# Fitting a minibinder to the helical face of a DUF2247 protein

A tyrosine on the target, a DUF2247 family protein from Bacillales, met four side chains of the starting 86-residue minibinder, two through hydrogen bonds and two through packing. All structures and binding effects described here were predicted, and none was measured.

Target sequence: MYKTEIITKNGFDCNWSTLFIGRQFNLISALEVTNYAVKYLENNPNANNELMLELAWEQEEVKVDNILESITSDSSSEDMKREYHKWLYSTVKETYSHSSDEDIFEEIENIFSIFNTPENMYDFFRKVSDAFYYPHDSKNTIKELVEEFLETEKELIFK

Starting binder: MMTKKEAIDKLKDLLRQAVKAKENGDPSFSDILSQAEDVFDEHLKGKDPLVDALFDKVIENKDNAKLFQRAVYYLIVNVQDRVLNN

Predicted structure:
């Protein structure tokens, strides 16, 4: 599992919808959500939101997810898509930064699985797979393909 | 009456379910995979030689969860582009 720091270290805002998407893909623990709620209330002492107060004390994973869903219920589909792209960018970037050339394909396979084979990764994953199986026929290295993918995802976050 | 796109979407969904069922040792795996085979045979088989070969790889690897997942993923990322754009 990750920490929300992989989001913020890339300059992305981390908010309640970020946490919700992170939970939907099992990228962060329920404890990470609870810790975020505690920090939020410390920094916003006049917040009157009963759900955020409840979330700061909640220890059951299912209840944490239900409360977080309620907090984010007014978020638009477009806002949730942006938060999805923050996670996809940040997980691929983290993997790219730490994986060897030998391991990077398997790590990208793991990311593709985690996000439930998303269509916006099809072209990227196909090219990476082709470069892995047929490296002498490929125009680009896997690392070059990753860099290109990250630039595309960053544009979708800031569009 | 099912369009090519609808068949592709259904195949992808069934294969995602099959990957999860295989990972978890779920006894429904064989039924889910059989449904995927029916969709492929009825709507997609013969439309592209690479897609046919990739589906054969999926079936060949059904007894190994890791190899099955790899075969499924490679089929998933190729089937739509190959069938709808050619």
């Amino acid at each position: 599992m990750y920490k929300t720091e992989i989001i913020t270290k890339n300059g992305f805002d981390c908010n309640w919808s970020t946490l919700f998407i992170g939970r939907q893909f099992n990228l962060i623990s329920a404890l990470e959500v609870t810790n975020y709620a505690v920090k939020y209330l410390e920094n916003n002492p006049n917040a009157n939101n009963e759900l955020m107060l409840e979330l700061a004390w909640e220890q059951e994973e299912v209840k944490v997810d239900n409360i977080l869903e309620s907090i984010t219920s007014d978020s638009s589909s477009e806002d949730m898509k942006r938060e999805y792209h923050k996670w996809l960018y940040s997980t691929v970037k983290e993997t790219y930064s730490h994986s060897s050339d030998e391991d990077i394909f398997e790590e990208i396979e793991n990311i593709f699985s985690i996000f439930n084979t998303p269509e916006n990764m099809y072209d990227f994953f196909r090219k990476v797979s082709d470069a892995f199986y047929y490296p002498h026929d490929s125009k680009n290295t896997i690392k070059e393909l990753v860099e290109e993918f990250l630039e595309t995802e960053k544009e979708l976050i800031f569009k | 009456m099912m369009t090519k796109k609808e068949a592709i979407d259904k195949l992808k969904d069934l294969l995602r379910q099959a990957v999860k069922a295989k990972e978890n040792g779920d006894p429904s795996f064989s039924d889910i995979l059989s449904q995927a085979e029916d969709v492929f045979d009825e709507h997609l088989k013969g439309k592209d030689p690479l897609v046919d070969a990739l589906f054969d790889k999926v079936i060949e690897n059904k007894d190994n969860a890791k190899l099955f997942q790899r075969a499924v993923y490679y089929l998933i990322v190729n089937v739509q582009d190959r069938v709808l754009n050619n």

That tyrosine was Tyr122. Binder helix 1 reached it with Lys12 and Arg16, and helix 4 with Ile76 and Val77. Below, residues numbered above 100 belong to the target and the rest to the binder. Each variant was compared with its parent sequence, the best design up to that point.

## 1. p.Asp9Thr

Asp9, in helix 1, sat near the similarly charged target Glu119. With threonine there, predicted affinity rose. Thr9 made no lasting target contact, so relief of charge repulsion was the likely benefit. Elsewhere, Arg70 gained packing against Phe105, and Tyr74 against Tyr133. The change was carried forward.

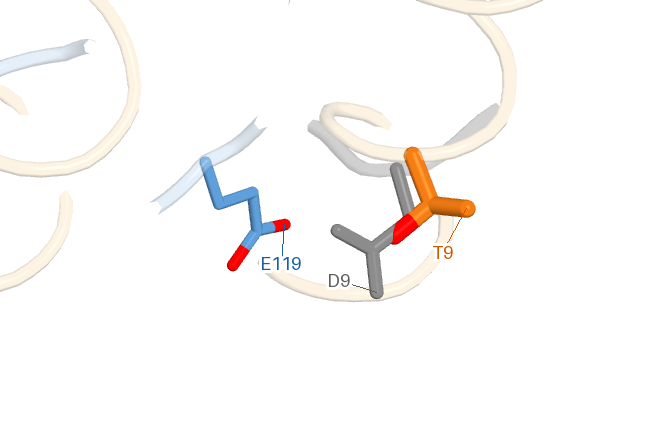
The p.Asp9Thr change beside target Glu119, with the old side chain gray, the new one orange and the target blue. Dashes in these pictures mark polar contacts in a single prediction; the text follows the consensus of the predictions, so the two can differ.

## 2. p.Tyr73Val

Tyr73, in helix 4, nestled against target Phe112, Ser113, Thr117 and Phe125 and hydrogen-bonded to Ser113. Valine was predicted to impair binding severely and was dropped. The binder could no longer be placed reliably, perhaps because a short, branched side chain could not fill the ring's space.

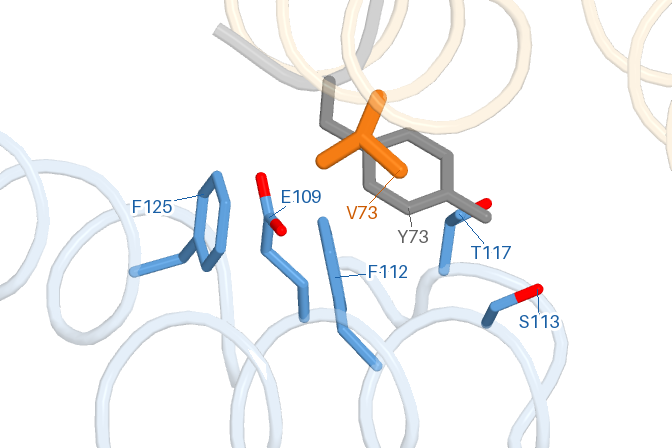
Target Glu109, Phe112, Ser113, Thr117 and Phe125 around p.Tyr73Val.

## 3. p.Gln69Ser

Gln69, also in helix 4, only grazed target Ser113. The predicted effect of serine was negative, so glutamine stayed. Ser69 had no consistent partner, suggesting that this position needed a longer side chain to reach the target.

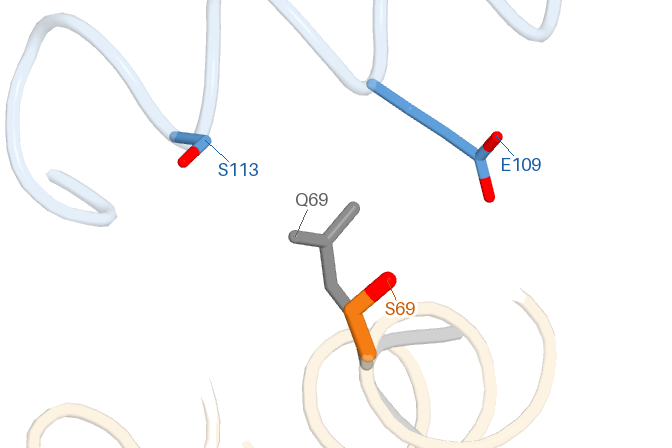
The p.Gln69Ser change near target Glu109 and Ser113.

## 4. p.Tyr73Phe

This change removed the hydroxyl through which Tyr73 bonded to target Ser113. It was predicted to strengthen binding and entered the parent sequence. Phe73 kept all four packing partners, so the ring apparently mattered more than the hydrogen bond. A partly buried hydroxyl must shed water, which can offset what its bond contributes.

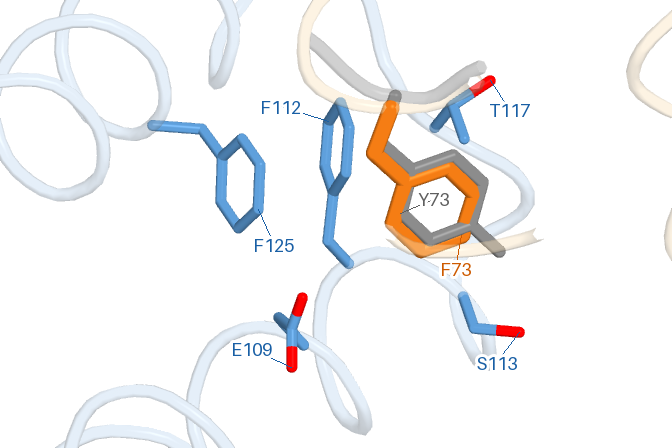
The p.Tyr73Phe change among target Phe112, Ser113, Thr117 and Phe125.

## 5. p.Val19Ile

Val19, in helix 1, had no stable contact with the target. Predicted affinity fell with isoleucine, and valine was retained. Ile19 found no partner either, so the contacts did not explain the loss.

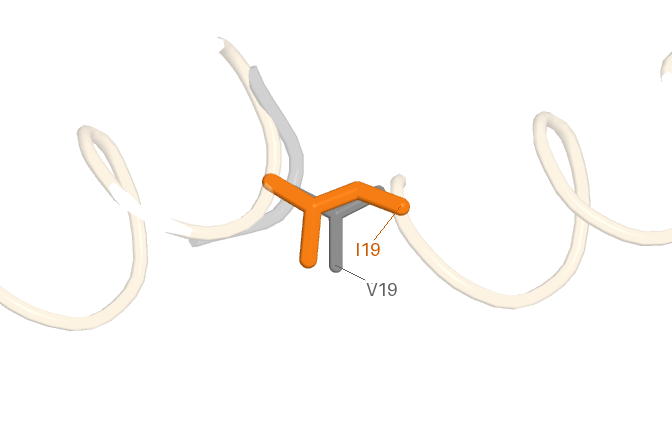
The p.Val19Ile change, with no target residue near enough to draw.

## 6. p.Arg70Val

From helix 4, Arg70 lay against target Phe105, Glu109 and Tyr133 and formed a salt bridge with Glu109. Valine was predicted to be highly deleterious and was discarded. No dependable binding arrangement emerged. Arginine probably suited this spot by offering both a positive charge for the acid and a long surface for the rings.

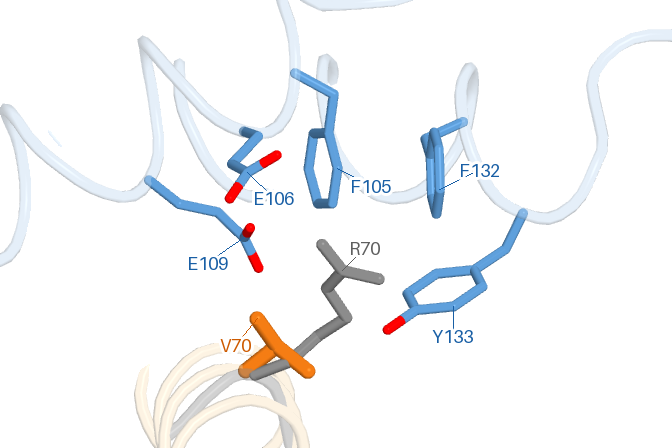
The p.Arg70Val variant overlaid on the earlier pose, near target Phe105, Glu109 and Tyr133.

## 7. p.Glu23Val/p.Lys66Glu/p.Tyr74Phe

Glu23, in helix 1, had no regular target partner. In helix 4, Lys66 formed salt bridges with target Glu106 and Glu109, while Tyr74 touched Ser129 and Tyr133 and hydrogen-bonded to Asp130. Predicted affinity fell sharply, and none of the changes was kept. The binder's placement became uncertain. Putting glutamate beside two acids and removing the hydroxyl that reached Asp130 were both plausible causes, but neither was tested alone.

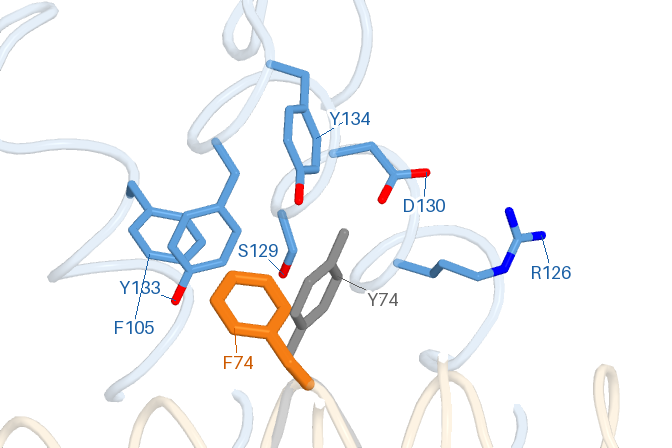
The p.Tyr74Phe change overlaid on the earlier pose, near target Ser129, Asp130 and Tyr133.

## 8. p.Ile76Gln

Ile76, in helix 4, rested on target Tyr122. Glutamine was predicted to weaken binding greatly, so isoleucine remained. Gln76 merely brushed Thr117 and Tyr122, Lys66 lost its salt bridge to Glu106, and Arg70 left Phe105. A flexible polar amide was probably a poor substitute for hydrophobic packing on the ring.

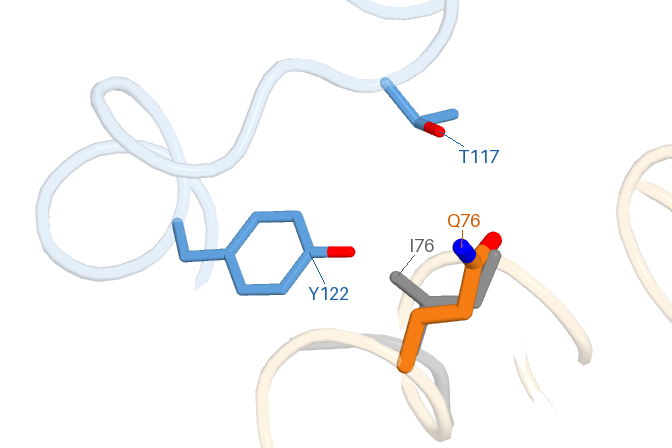
Target Thr117 and Tyr122 beside p.Ile76Gln.

## 9. p.Lys47Glu/p.Phe73Leu/p.Asp81Glu

Neither Lys47, in a loop, nor Asp81, in helix 4, engaged the target consistently, whereas Phe73 occupied the patch around Phe112 and Phe125. The predicted effect was strongly negative, and the parent sequence stood.

Leu73 touched Glu109, Phe112 and Phe125 but no longer Ser113 or Thr117. Arg16 lost its bond to Tyr122 and gained one to the Asn116 backbone, while Arg70 lost both aromatic partners. Target Arg126 acquired a salt bridge with Glu81 and a hydrogen bond to the Val77 backbone. Losing the ring may have outweighed these gains, although the three changes were not separated.

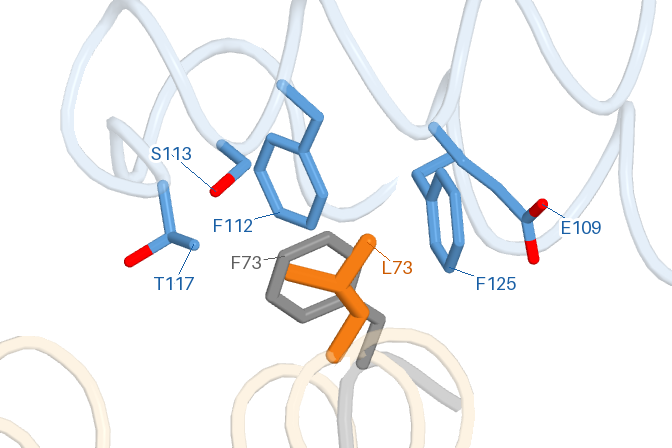
The p.Phe73Leu change among target Glu109, Phe112, Ser113, Thr117 and Phe125.

## 10. p.Lys12Arg/p.Arg16Asn/p.Ile76Thr

All three original residues contacted target Tyr122, with Lys12 also pairing with Glu119 and Arg16 hydrogen-bonding to Thr117. Together, the changes were predicted to impair binding drastically and were set aside. No trustworthy complex resulted. Disrupting the grip around Tyr122 was a likely cause, though no single change could be blamed.

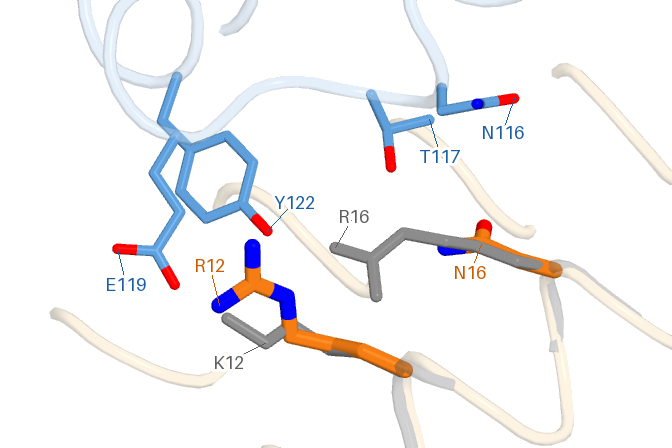
The p.Lys12Arg/p.Arg16Asn changes overlaid on the earlier pose, near target Thr117, Glu119 and Tyr122.

## 11. p.Phe40Tyr/p.Leu50Glu/p.Gln69Arg

Phe40 in helix 2 and Leu50 in helix 3 lacked persistent target contacts, and Gln69 only skimmed Ser113. The combination was predicted to improve binding and became the parent sequence.

Arg69 lay along target Glu109 and hydrogen-bonded to Asn110. New hydrogen bonds also linked Arg70 to Tyr133 and the Val77 backbone to Arg126, though Tyr74 lost Tyr133. A long cation plausibly suited this acidic region, but Tyr40 and Glu50, still without target partners, could have helped indirectly.

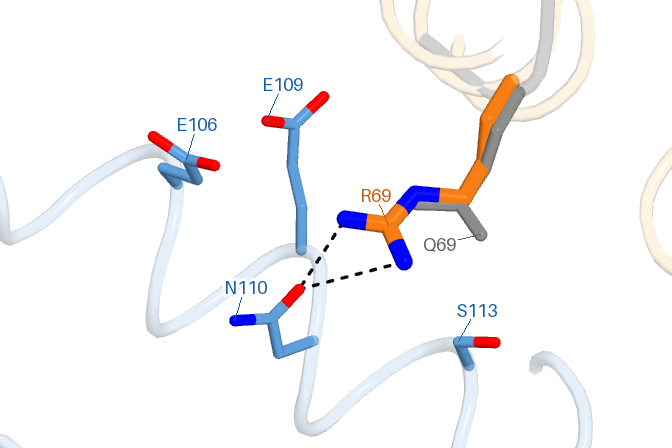
Target Glu106, Glu109, Asn110 and Ser113 around p.Gln69Arg.

## 12. p.Asn64Asp

Asn64 sat in a binder loop without lasting target contact. Aspartate was predicted to be neutral and was not adopted. It also had no partner, so the added charge was probably too far from the target to matter.

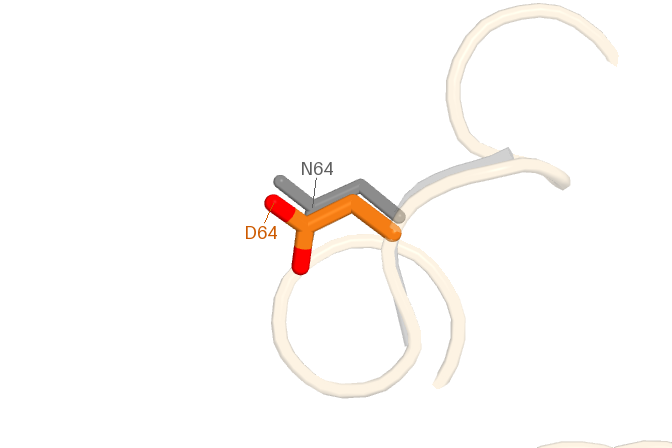
The p.Asn64Asp change, with no target residue close enough to show.

## 13. p.Arg16Val/p.Arg69Met/p.Val77Pro

Arg16 bonded to target Thr117 and Tyr122, Arg69 engaged Glu109 and Asn110, and Val77 sat against Phe112, Tyr122, Phe125 and Arg126. Predicted affinity fell steeply, leaving the parent sequence unchanged.

Val16 scarcely reached its old partners, Met69 touched Glu109 and Phe112 without bonding to Asn110, and Pro77 kept only Arg126. Phe73 traded Ser113 for Tyr122, Lys12 lost its Tyr122 bond, and Tyr74 left Ser129. Lost hydrogen bonds or proline's tendency to distort helices could have contributed, and this variant could not distinguish them.

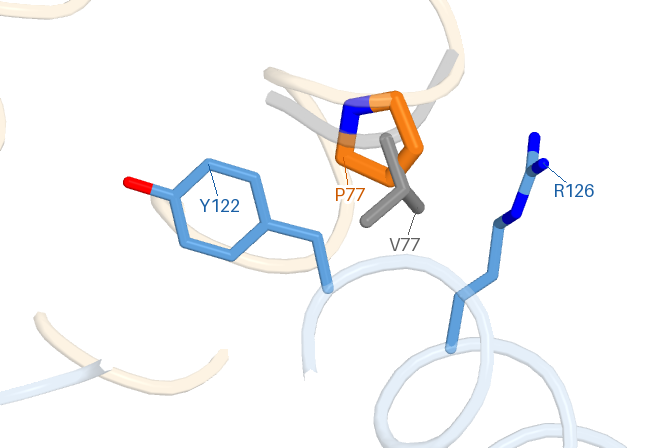
The p.Val77Pro change near target Tyr122 and Arg126, with the old binder overlaid on the new pose.

## 14. p.Val77Pro

Here the only change was at Val77, which had four packing partners and a backbone hydrogen bond to target Arg126. Predicted affinity was about the same, and valine stayed. Pro77 touched only Tyr122, Ile76 lost Thr117, and Arg70 lost its Tyr133 bond. New packing may have compensated: Arg70 met Phe132, Tyr74 met Tyr133, and Gln80 met Tyr122. The loss in variant 13 therefore probably involved the arginine replacements, alone or combined with proline.

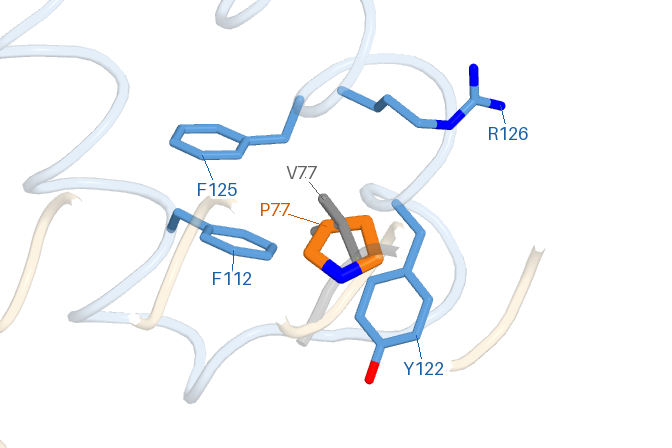
Target Phe112, Tyr122, Phe125 and Arg126 around p.Val77Pro.

## 15. p.Phe73Tyr

This change returned the hydroxyl to Phe73, which lay against target Phe112, Ser113, Thr117 and Phe125. The predicted effect was neutral, and phenylalanine was kept. Tyr73 retained that packing and regained the Ser113 bond, while Ile76 lost Thr117 and Val77 lost its backbone bond to Arg126. Read alongside variant 4, this suggested that the hydroxyl offered no net benefit, with any cost depending on the surrounding sequence.

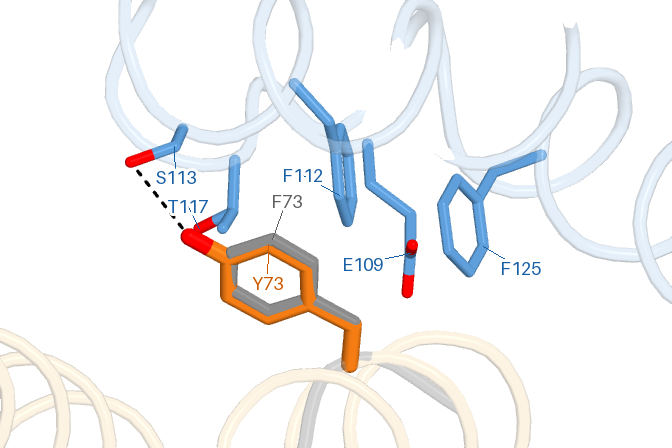
The p.Phe73Tyr change among target Phe112, Ser113, Thr117 and Phe125.

## What this target wanted from a binder

Variant 11 was the best overall, with predicted binding far stronger than at the start. It carried p.Asp9Thr/p.Phe40Tyr/p.Leu50Glu/p.Gln69Arg/p.Tyr73Phe, and its interface was modelled with confidence.

Final binder: MMTKKEAITKLKDLLRQAVKAKENGDPSFSDILSQAEDVYDEHLKGKDPEVDALFDKVIENKDNAKLFRRAVFYLIVNVQDRVLNN

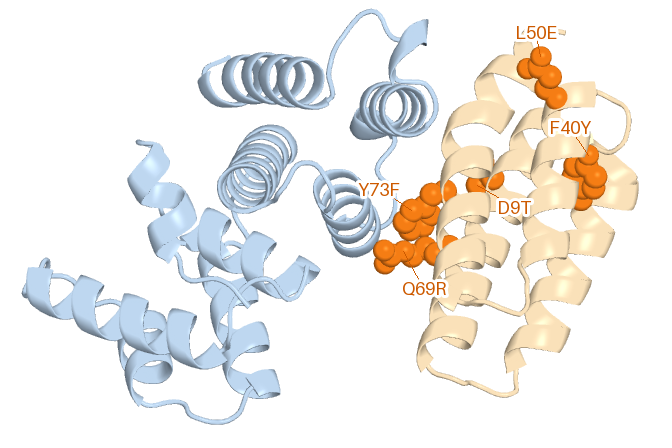
The final complex, with the target pale blue, the binder pale orange and side chains differing from the start as orange spheres.

The predictions favored an interface carried by binder helix 4. It had an aromatic ring at 73 against target Phe112 and Phe125, hydrophobic isoleucine at 76 on Tyr122, and arginine at 70 pairing with Glu109. Position 77 tolerated valine or proline.

Evidence mostly from combined changes also supported long, positive side chains at 66 and 69 near the target's acids, Tyr74 bonding to Asp130, and Lys12 and Arg16 reaching Tyr122 from helix 1. The predictions argued against an acid at 9 beside Glu119, short side chains at 69, 70 or 73, a polar residue at 76, and isoleucine at 19.